Designing a minibinder against a Post-SET domain-containing protein

The target is a Post-SET domain-containing protein from Actinomycetota, or possibly one domain of it: MNAELVRIATTEAIFRNVNERIAESAQRFDADEAEFVCECGDRSCTHRLETPLDDYERVRAKPTRFLLAPGHEDGAIEKVVEQRGRFQVVEKFERTVVATVRSLNPRKPKPA

The starting design is a helical minibinder of 85 residues: QKSLSLFLSSKYKRLASAFLSTFLSFLIRFGLKSEKYPEILEEFEEFLREAIEIYIENGLSEDEIMEEIEDVVERLVKAFLNANQ

Folding the sequences together gives this model.
């Protein structure tokens, strides 16, 4: 049953959207970096990640890539693709998770 | 378009309002200077509606969905209160 994976992926997508709002505000003030929230699926994670906006934008360019605190990845659904000291970038590979996070991509075109 | 009854329930509206108020307070506390705060919050509310549609499509009950939203709110509040993490 894929319900747990959908729940996890949807939670991660919600935190991605929180970070999008943080990034939008930082860009309007021409900031070079912002403090983002960790986008992992751990219910108890409260990590914030100081991340340059250029790095954040590269993460958001692919709907399957997420910004996590180091060591917070779940190897069953994602693989680390960058490690930058105080944050890391993962890429989702699990089919259900990929489909879910793509459907909730805040940057996808949405023709009416 | 999708089932609107959950989106319009008073329970959902209370949780969404608490979440958005907390998030706005966080943005302001960390020096966000956008005169567009209402637009930012509106975009986020629309995203929450999309996420709830995904939960519904995948068989979560109304109570399960509200529990997930409550957990997300609690986690965000705690993350925003931890200024030095």
């Amino acid at each position: 049953m894929n319900a747990e994976l959908v729940r996890i992926a949807t939670t991660e997508a919600i935190f991605r959207n929180v970070n999008e709002r943080i990034a939008e505000s930082a860009q309007r003030f021409d900031a070079d970096e912002a403090e983002f929230v960790c986008e992992c699926g751990d219910r108890s994670c409260t990590h914030r990640l100081e991340t340059p906006l250029d790095d954040y934008e590269r993460v958001r360019a692919k709907p399957t890539r997420f910004l996590l605190a180091p060591g917070h990845e779940d190897g069953a659904i994602e693989k680390v693709v960058e490690q930058r000291g105080r944050f890391q970038v993962v890429e989702k590979f699990e089919r259900t998770v990929v489909a879910t996070v793509r459907s909730l991509n805040p940057r996808k075109p949405k023709p009416a | 378009q999708k089932s609107l009854s959950l989106f319009l329930s008073s329970k959902y509206k209370r949780l969404a309002s608490a979440f958005l108020s907390t998030f706005l307070s966080f943005l302001i506390r960390f020096g966000l200077k956008s005169e567009k705060y209402p637009e930012i919050l509106e975009e986020f509310e629309e995203f929450l509606r999309e996420a709830i549609e995904i939960y519904i499509e995948n068989g979560l009950s109304e109570d399960e969905i509200m529990e997930e939203i409550e957990d997300v709110v609690e986690r965000l509040v705690k993350a925003f209160l931890n200024a030095n993490q």

The site follows a target helix, from Arg7, Thr10 and Thr11 past hydrophobic Ile14, Phe15 and Val18 to Arg21. Alongside lie the target's Leu104, its cysteine-rich loop from Cys38 to Thr46, and its strand residues Val37 and Arg48. All structures and binding effects here are predicted by computation, and none is measured. Each mutant is made from the running best, initially the starting design, and compared with it. Substitutions are always in the binder.

Problem: What happens with glutamate 68 to lysine, arginine 75 to glutamine, lysine 78 to isoleucine and alanine 79 to valine, all in helix 4?

Solution: Predicted affinity decreases sharply, and the mutant cannot be placed reliably. Originally, Glu68 pairs with target Arg7 and Arg43, while Arg75 hydrogen-bonds to the target loop's backbone. Reversing one charge and shortening the loop's partner could both hurt, but their effects are not separated.

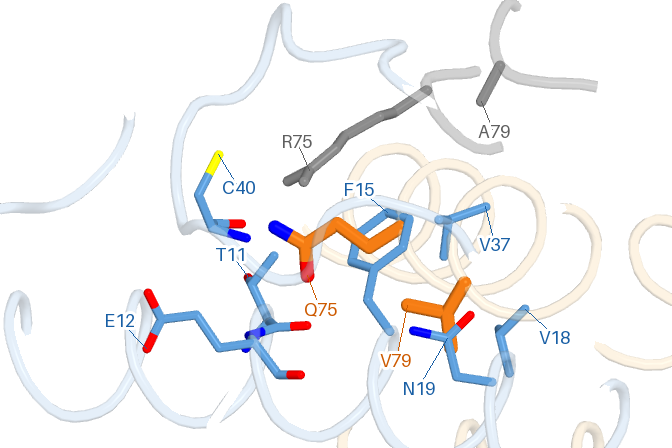
Arginine 75 to glutamine and alanine 79 to valine, overlaid on the earlier pose near target Phe15 and Val37, with old side chains gray, new ones orange and target residues blue. Only one of the repeated predictions is pictured each time, with dashes for its possible hydrogen bonds; some don't hold up in repeat predictions, and the text doesn't count them.

Problem: Does glutamate 50 to aspartate, in helix 3, matter?

Solution: Predicted affinity is about unchanged, so Glu50 stays. Either acid only grazes target Leu104, which suggests that shortening it sacrifices little.

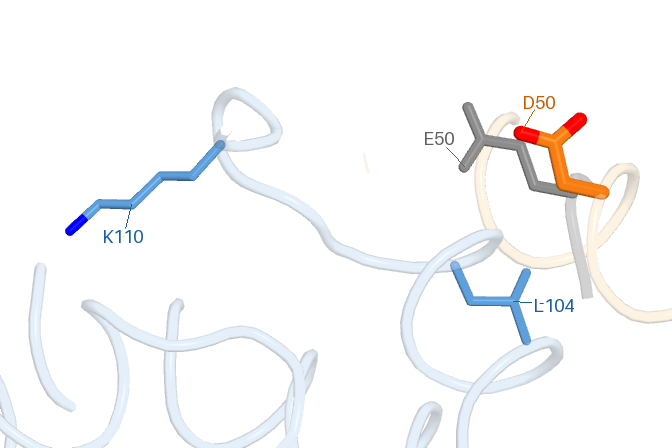
Glutamate 50 to aspartate, with target Leu104 and Lys110.

Problem: What about phenylalanine 80 to isoleucine and asparagine 84 to glutamate, in helix 4?

Solution: The pair is predicted to be harmless but is not kept. Phe80 rests against target Val37, whereas Ile80 just brushes target Arg48, so the ring seems dispensable. Position 84 has no lasting contact either way.

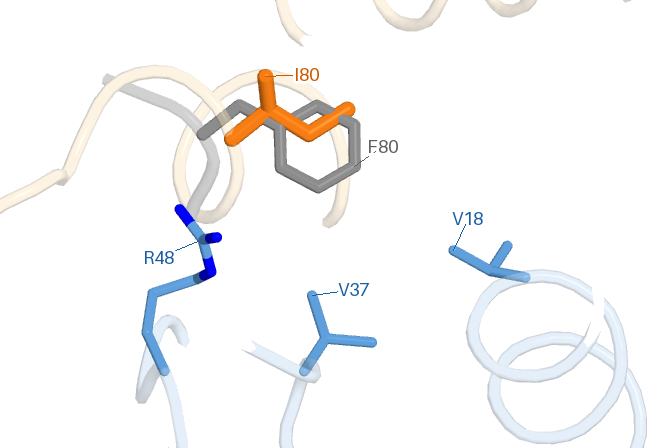
Phenylalanine 80 to isoleucine, with target Val18, Val37 and Arg48.

Problem: How does glutamate 68 to tryptophan fare?

Solution: Predicted affinity holds level, and Glu68 stays. The salt bridges to target Arg7 and Arg43 disappear, but the indole lies against target Thr10 and Ile14 and hydrogen-bonds to Thr11. These contacts plausibly make up for the lost charge pairing.

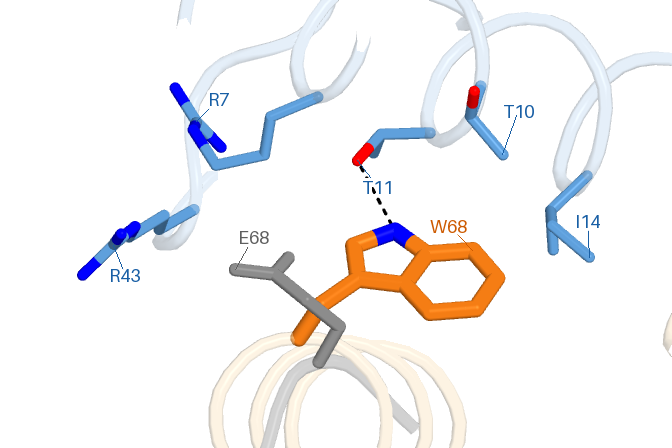
Glutamate 68 to tryptophan, with target Arg7, Thr10, Thr11, Ile14 and Arg43.

Problem: What follows from phenylalanine 47 to alanine and isoleucine 54 to alanine, in helix 3?

Solution: The pair is predicted to be very harmful, and no dependable complex emerges. Phe47 normally covers target Ala13, Ile14, Asn17 and Leu104, and binder Ile54 meets that same leucine. Methyl groups probably leave this largely hydrophobic patch unfilled.

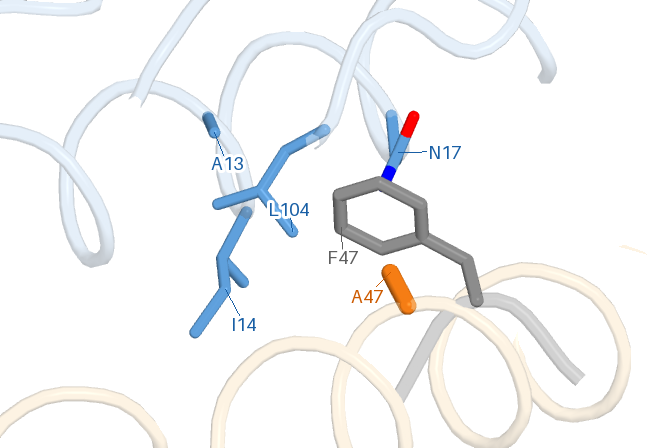
Phenylalanine 47 to alanine, with target Ala13, Ile14, Asn17 and Leu104.

Problem: What do arginine 29 to lysine, in helix 2, and asparagine 82 to alanine, in helix 4, do?

Solution: Predicted affinity increases, and both enter the running best. Position 29 makes no stable contact before or after, while position 82 trades a hydrogen bond to target Thr46 for a glancing touch on target Arg48. The contacts do not explain the gain.

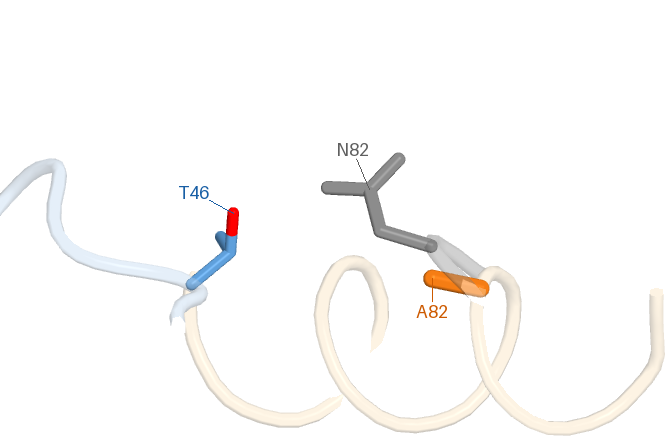
Asparagine 82 to alanine, with target Thr46.

Problem: What about glutamate 50 to arginine, isoleucine 54 to serine and asparagine 58 to glycine, in helix 3, plus aspartate 71 to serine, in helix 4?

Solution: The set is predicted to be helpful and is carried forward. Arg50 lies against target Leu104 and hydrogen-bonds to the backbone of target Ser103. Position 54 swaps its contact with that leucine for a hydrogen bond to target Thr10. Binder Tyr55 and Glu68 also gain bonds to target Thr11. This polar network may outweigh the fading contact of position 58 with target Val6 and the lost salt bridge from position 71 to target Arg43, though no single substitution can take credit.

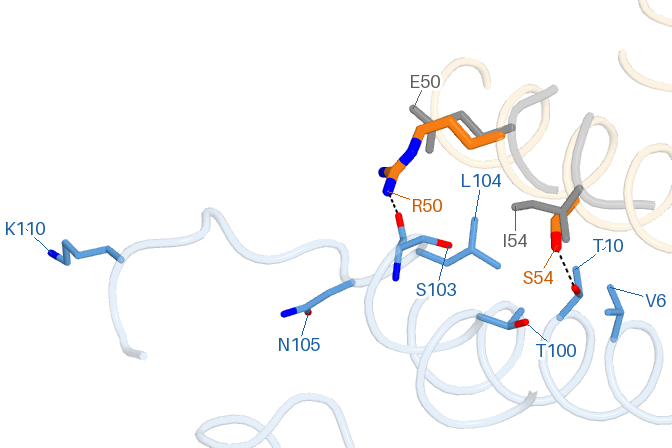
Isoleucine 54 to serine and glutamate 50 to arginine, with target Thr10, Ser103 and Leu104.

Problem: What does alanine 51 to isoleucine do in helix 3?

Solution: Predicted affinity decreases, so Ala51 stays. Alanine already touches target Ile14. Isoleucine also reaches target Thr10, but binder Phe44, Phe47 and Tyr55 lose contact with target Asn17, Ala13 and Ile14, respectively. The added bulk seems to prop the helices apart.

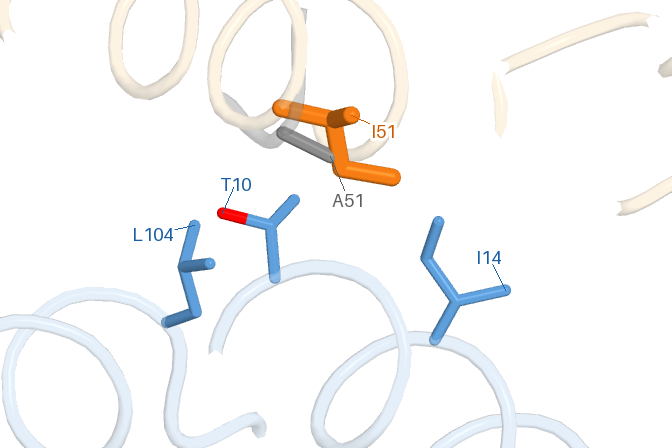
Alanine 51 to isoleucine, with target Thr10, Ile14 and Leu104.

Problem: How do phenylalanine 19 to tyrosine, in helix 2, and lysine 78 to arginine fare?

Solution: They are predicted to be harmless, and the running best stands. Both are conservative and keep their partners, target Ile14 for the ring and target Thr46 for the basic side chain.

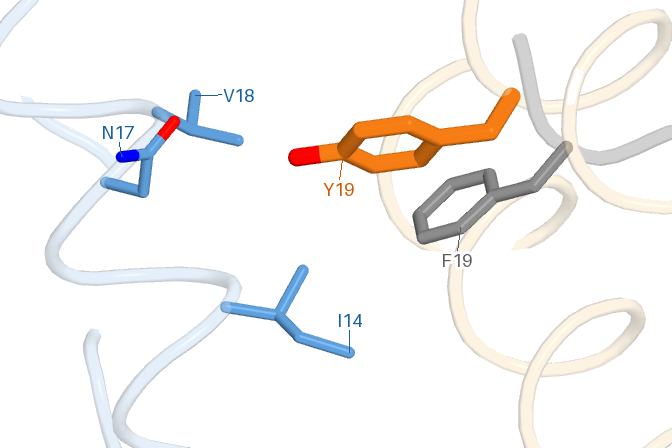
Phenylalanine 19 to tyrosine, with target Ile14, Asn17 and Val18.

Problem: What comes of phenylalanine 26 to isoleucine, leucine 32 to proline, lysine 33 to serine and proline 38 to arginine?

Solution: Predicted affinity hardly moves, and none is kept. These positions, in and around the loop between helices 2 and 3, apparently have little to lose. Leu32 and Lys33 only skim the target near its Arg28, and none of the new residues makes a persistent contact.

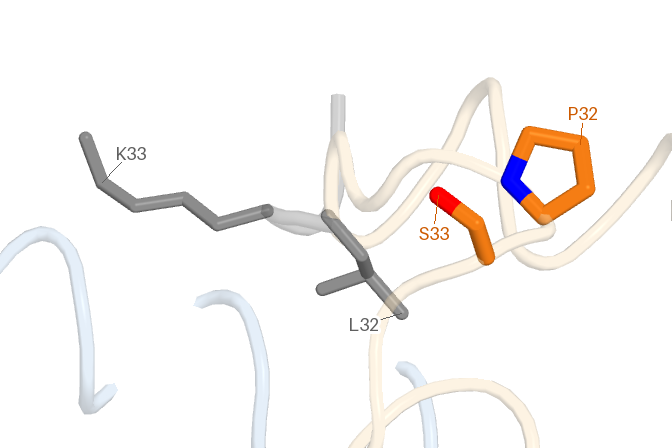
Leucine 32 to proline and lysine 33 to serine, with the old binder overlaid on the new pose and no target residue near enough to draw.

Problem: What is the effect of leucine 76 to tryptophan, in helix 4?

Solution: It is predicted to be harmful and is dropped. Leucine fits against target Phe15 and Val18, while tryptophan keeps only the valine. The binder shifts, and its Phe47 loses target Ala13 and Asn17, suggesting that the indole is too large here.

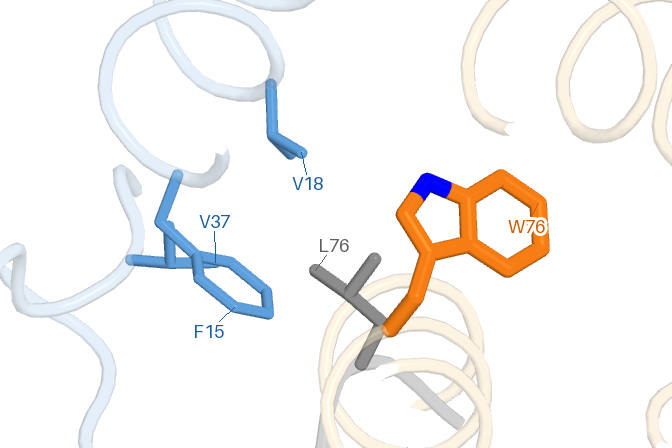
Leucine 76 to tryptophan, with target Phe15, Val18 and Val37.

Problem: What happens with lysine 36 to phenylalanine, phenylalanine 47 to tyrosine and tyrosine 55 to phenylalanine, in helix 3, plus alanine 79 to glutamate?

Solution: Predicted affinity decreases greatly, leaving no trustworthy pose. Lys36 has only a faint contact with target Arg28 to lose. Likelier causes are the hydroxyl added at Phe47's hydrophobic patch, the removal of Tyr55's bond to target Thr11, or the charge replacing Ala79 beside target Thr46 and Arg48. This mutant cannot distinguish them.

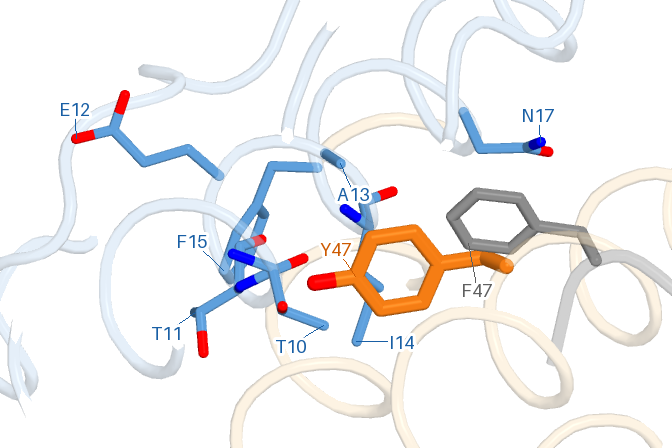
Phenylalanine 47 to tyrosine, overlaid on the earlier pose near target Ala13, Ile14 and Asn17.

Problem: And alanine 79 to isoleucine alone?

Solution: Predicted affinity increases, making this the running best. Isoleucine keeps target Thr46 and Arg48 and extends to Val37, probably filling hydrophobic space that alanine leaves open. Binder Arg75 also regains a hydrogen bond to the backbone of target Cys38.

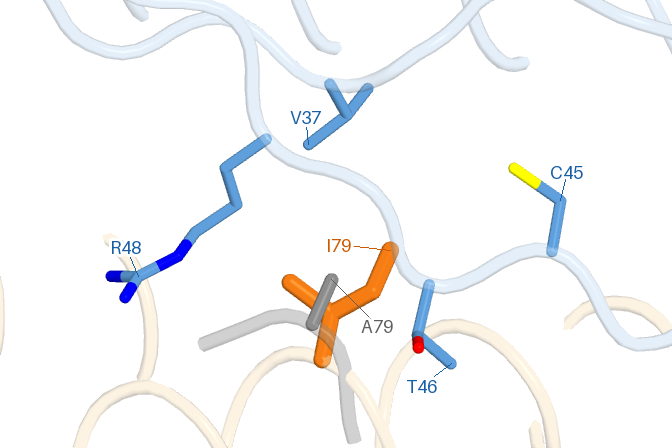
Alanine 79 to isoleucine, with target Val37, Thr46 and Arg48.

Problem: What does glycine 58 to tyrosine do?

Solution: Predicted affinity decreases, and Gly58 stays. Glycine scarcely meets target Ala3 and Val6, while tyrosine presses against target Asn2 and Val6. However, binder Ser54 and Tyr55 lose their hydrogen bonds to target Thr10 and Thr11, and binder Ala51 leaves target Ile14. Contact at the edge seems to cost a better fit nearer the center.

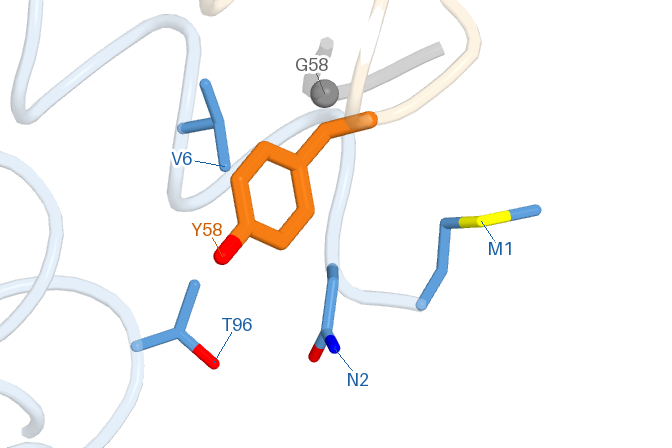
Glycine 58 to tyrosine, with target Asn2 and Val6.

Problem: How do glutamate 68 to aspartate and arginine 75 to leucine fare?

Solution: They are predicted to be very harmful, and the binder's placement becomes uncertain. Aspartate keeps the charge that pairs with target Arg7 and Arg43, but leucine cannot reproduce Arg75's hydrogen bonds to the backbone of target Cys38, Cys40, Asp42 and Cys45. Since position 68 tolerates tryptophan, losing Arg75 is the likelier cause, though it is not tested alone.

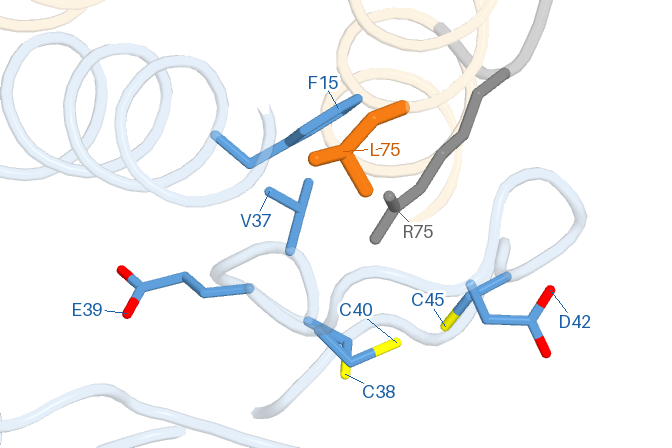
Arginine 75 to leucine, overlaid on the earlier pose near target Phe15, Cys38, Cys40, Asp42 and Cys45.

Problem: What about phenylalanine 23 to leucine, in helix 2?

Solution: The substitution is predicted to be helpful and joins the running best. Phenylalanine contacts target Val18 and Arg21, and leucine keeps only the arginine. A smaller side chain may settle more easily, but the contacts offer no clear reason.

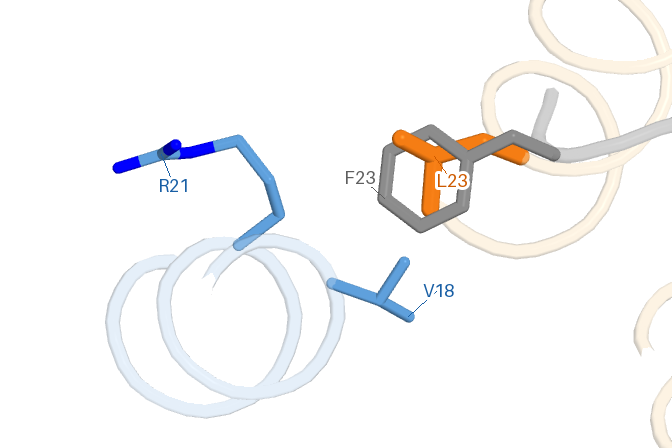
Phenylalanine 23 to leucine, with target Val18 and Arg21.

Problem: What follows from leucine 60 to tryptophan, in a loop, with glutamate 67 to aspartate, glutamate 68 to glutamine and phenylalanine 80 to histidine?

Solution: Predicted affinity decreases steeply. Positions 60 and 67 keep their contacts. Gln68 hydrogen-bonds to target Thr11 and the Arg7 backbone but forms no salt bridges, and His80 lets go of target Val37. Binder Ser54 also loses its bond to target Thr10. Positions 68 and 80 each tolerate another substitution, so the harm may reflect these particular residues or accumulated losses.

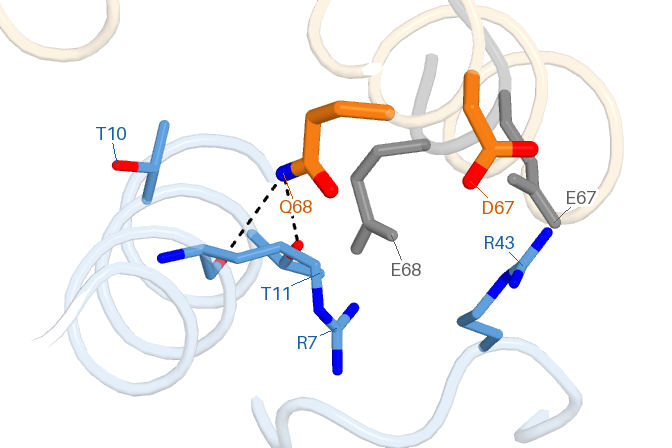
Glutamate 68 to glutamine and glutamate 67 to aspartate, with target Arg7, Thr11 and Arg43.

Problem: What comes of tyrosine 55 to phenylalanine, serine 71 to arginine, leucine 76 to serine and isoleucine 79 to phenylalanine?

Solution: The set is predicted to be harmful and is discarded. Phe55 loses target Thr11 and Ile14, Arg71 brings positive charge beside target Arg43, and Ser76 hardly reaches target Phe15. Together these may outweigh the added contact of Phe79 with target Phe15 and Cys45.

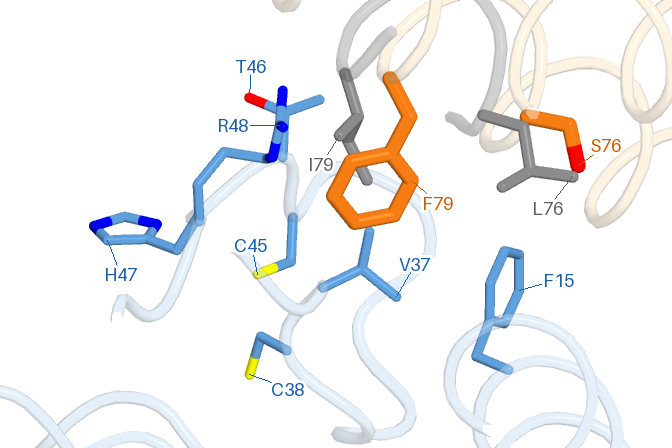
Isoleucine 79 to phenylalanine and leucine 76 to serine, with target Phe15, Val37 and Cys45.

Problem: What happens with phenylalanine 19 to tyrosine, phenylalanine 47 to tryptophan, glutamate 68 to aspartate and isoleucine 79 to tyrosine?

Solution: Predicted affinity decreases greatly. Yet Asp68 keeps glutamate's partners, Trp47 adds a hydrogen bond to the backbone of target Leu104, and Tyr79 bonds to that of target Cys38 and His47. On the other side, Tyr19 loses most of its contact with target Ile14 and Val18, and binder Leu23 and Ala51 part from target Arg21 and Ile14. Larger rings may disturb the fit, but the contacts do not fully explain so large a drop.

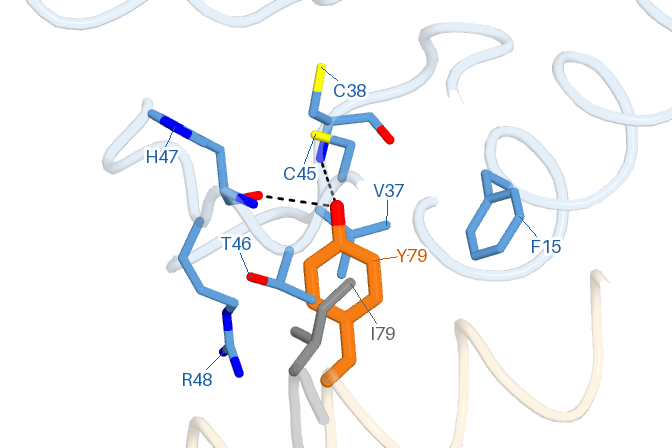
Isoleucine 79 to tyrosine, with target Phe15, Val37, Cys38 and His47.

The overall best design combines phenylalanine 23 to leucine, arginine 29 to lysine, glutamate 50 to arginine, isoleucine 54 to serine, asparagine 58 to glycine, aspartate 71 to serine, alanine 79 to isoleucine and asparagine 82 to alanine. Its predicted affinity is far above the starting design's, and its interface is modelled with confidence.

Its sequence is: QKSLSLFLSSKYKRLASAFLSTLLSFLIKFGLKSEKYPEILEEFEEFLRRAIESYIEGGLSEDEIMEEIESVVERLVKIFLAANQ

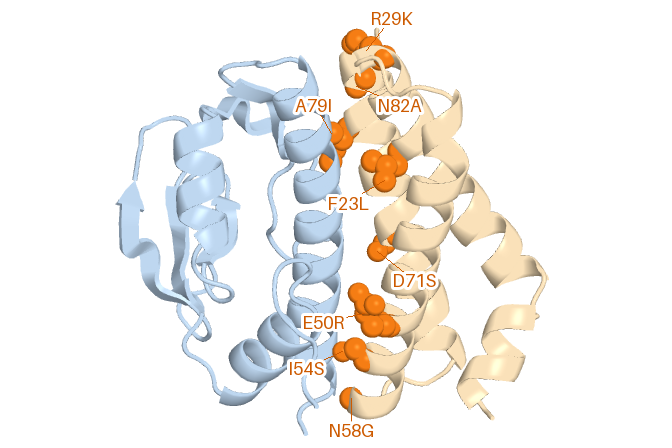
The whole final complex, with the target pale blue, the binder pale orange and side chains that differ from the start as orange spheres.

Along binder helix 3, the predictions favor phenylalanine at 47 over target Ile14 and Leu104, small residues at 51 and 58, and hydroxyls at 54 and 55 facing target Thr10 and Thr11. Along helix 4, they favor arginine at 75 for the target loop's backbone, leucine at 76 against target Phe15, and isoleucine at 79 beside target Val37. Glutamate at 68 suits target Arg7 and Arg43, although tryptophan does about as well. In helix 2, leucine is preferred to phenylalanine at 23. The evidence for 47, 54, 55 and 75 comes only from combined substitutions and is less certain.

The predictions disfavor extra bulk at 51, 58 and 76, and combinations that replace Phe47 or Arg75 or set a positive charge beside target Arg43. Above all, they favor side chains that fit without dislodging their neighbors, even when a larger residue would touch more of the target.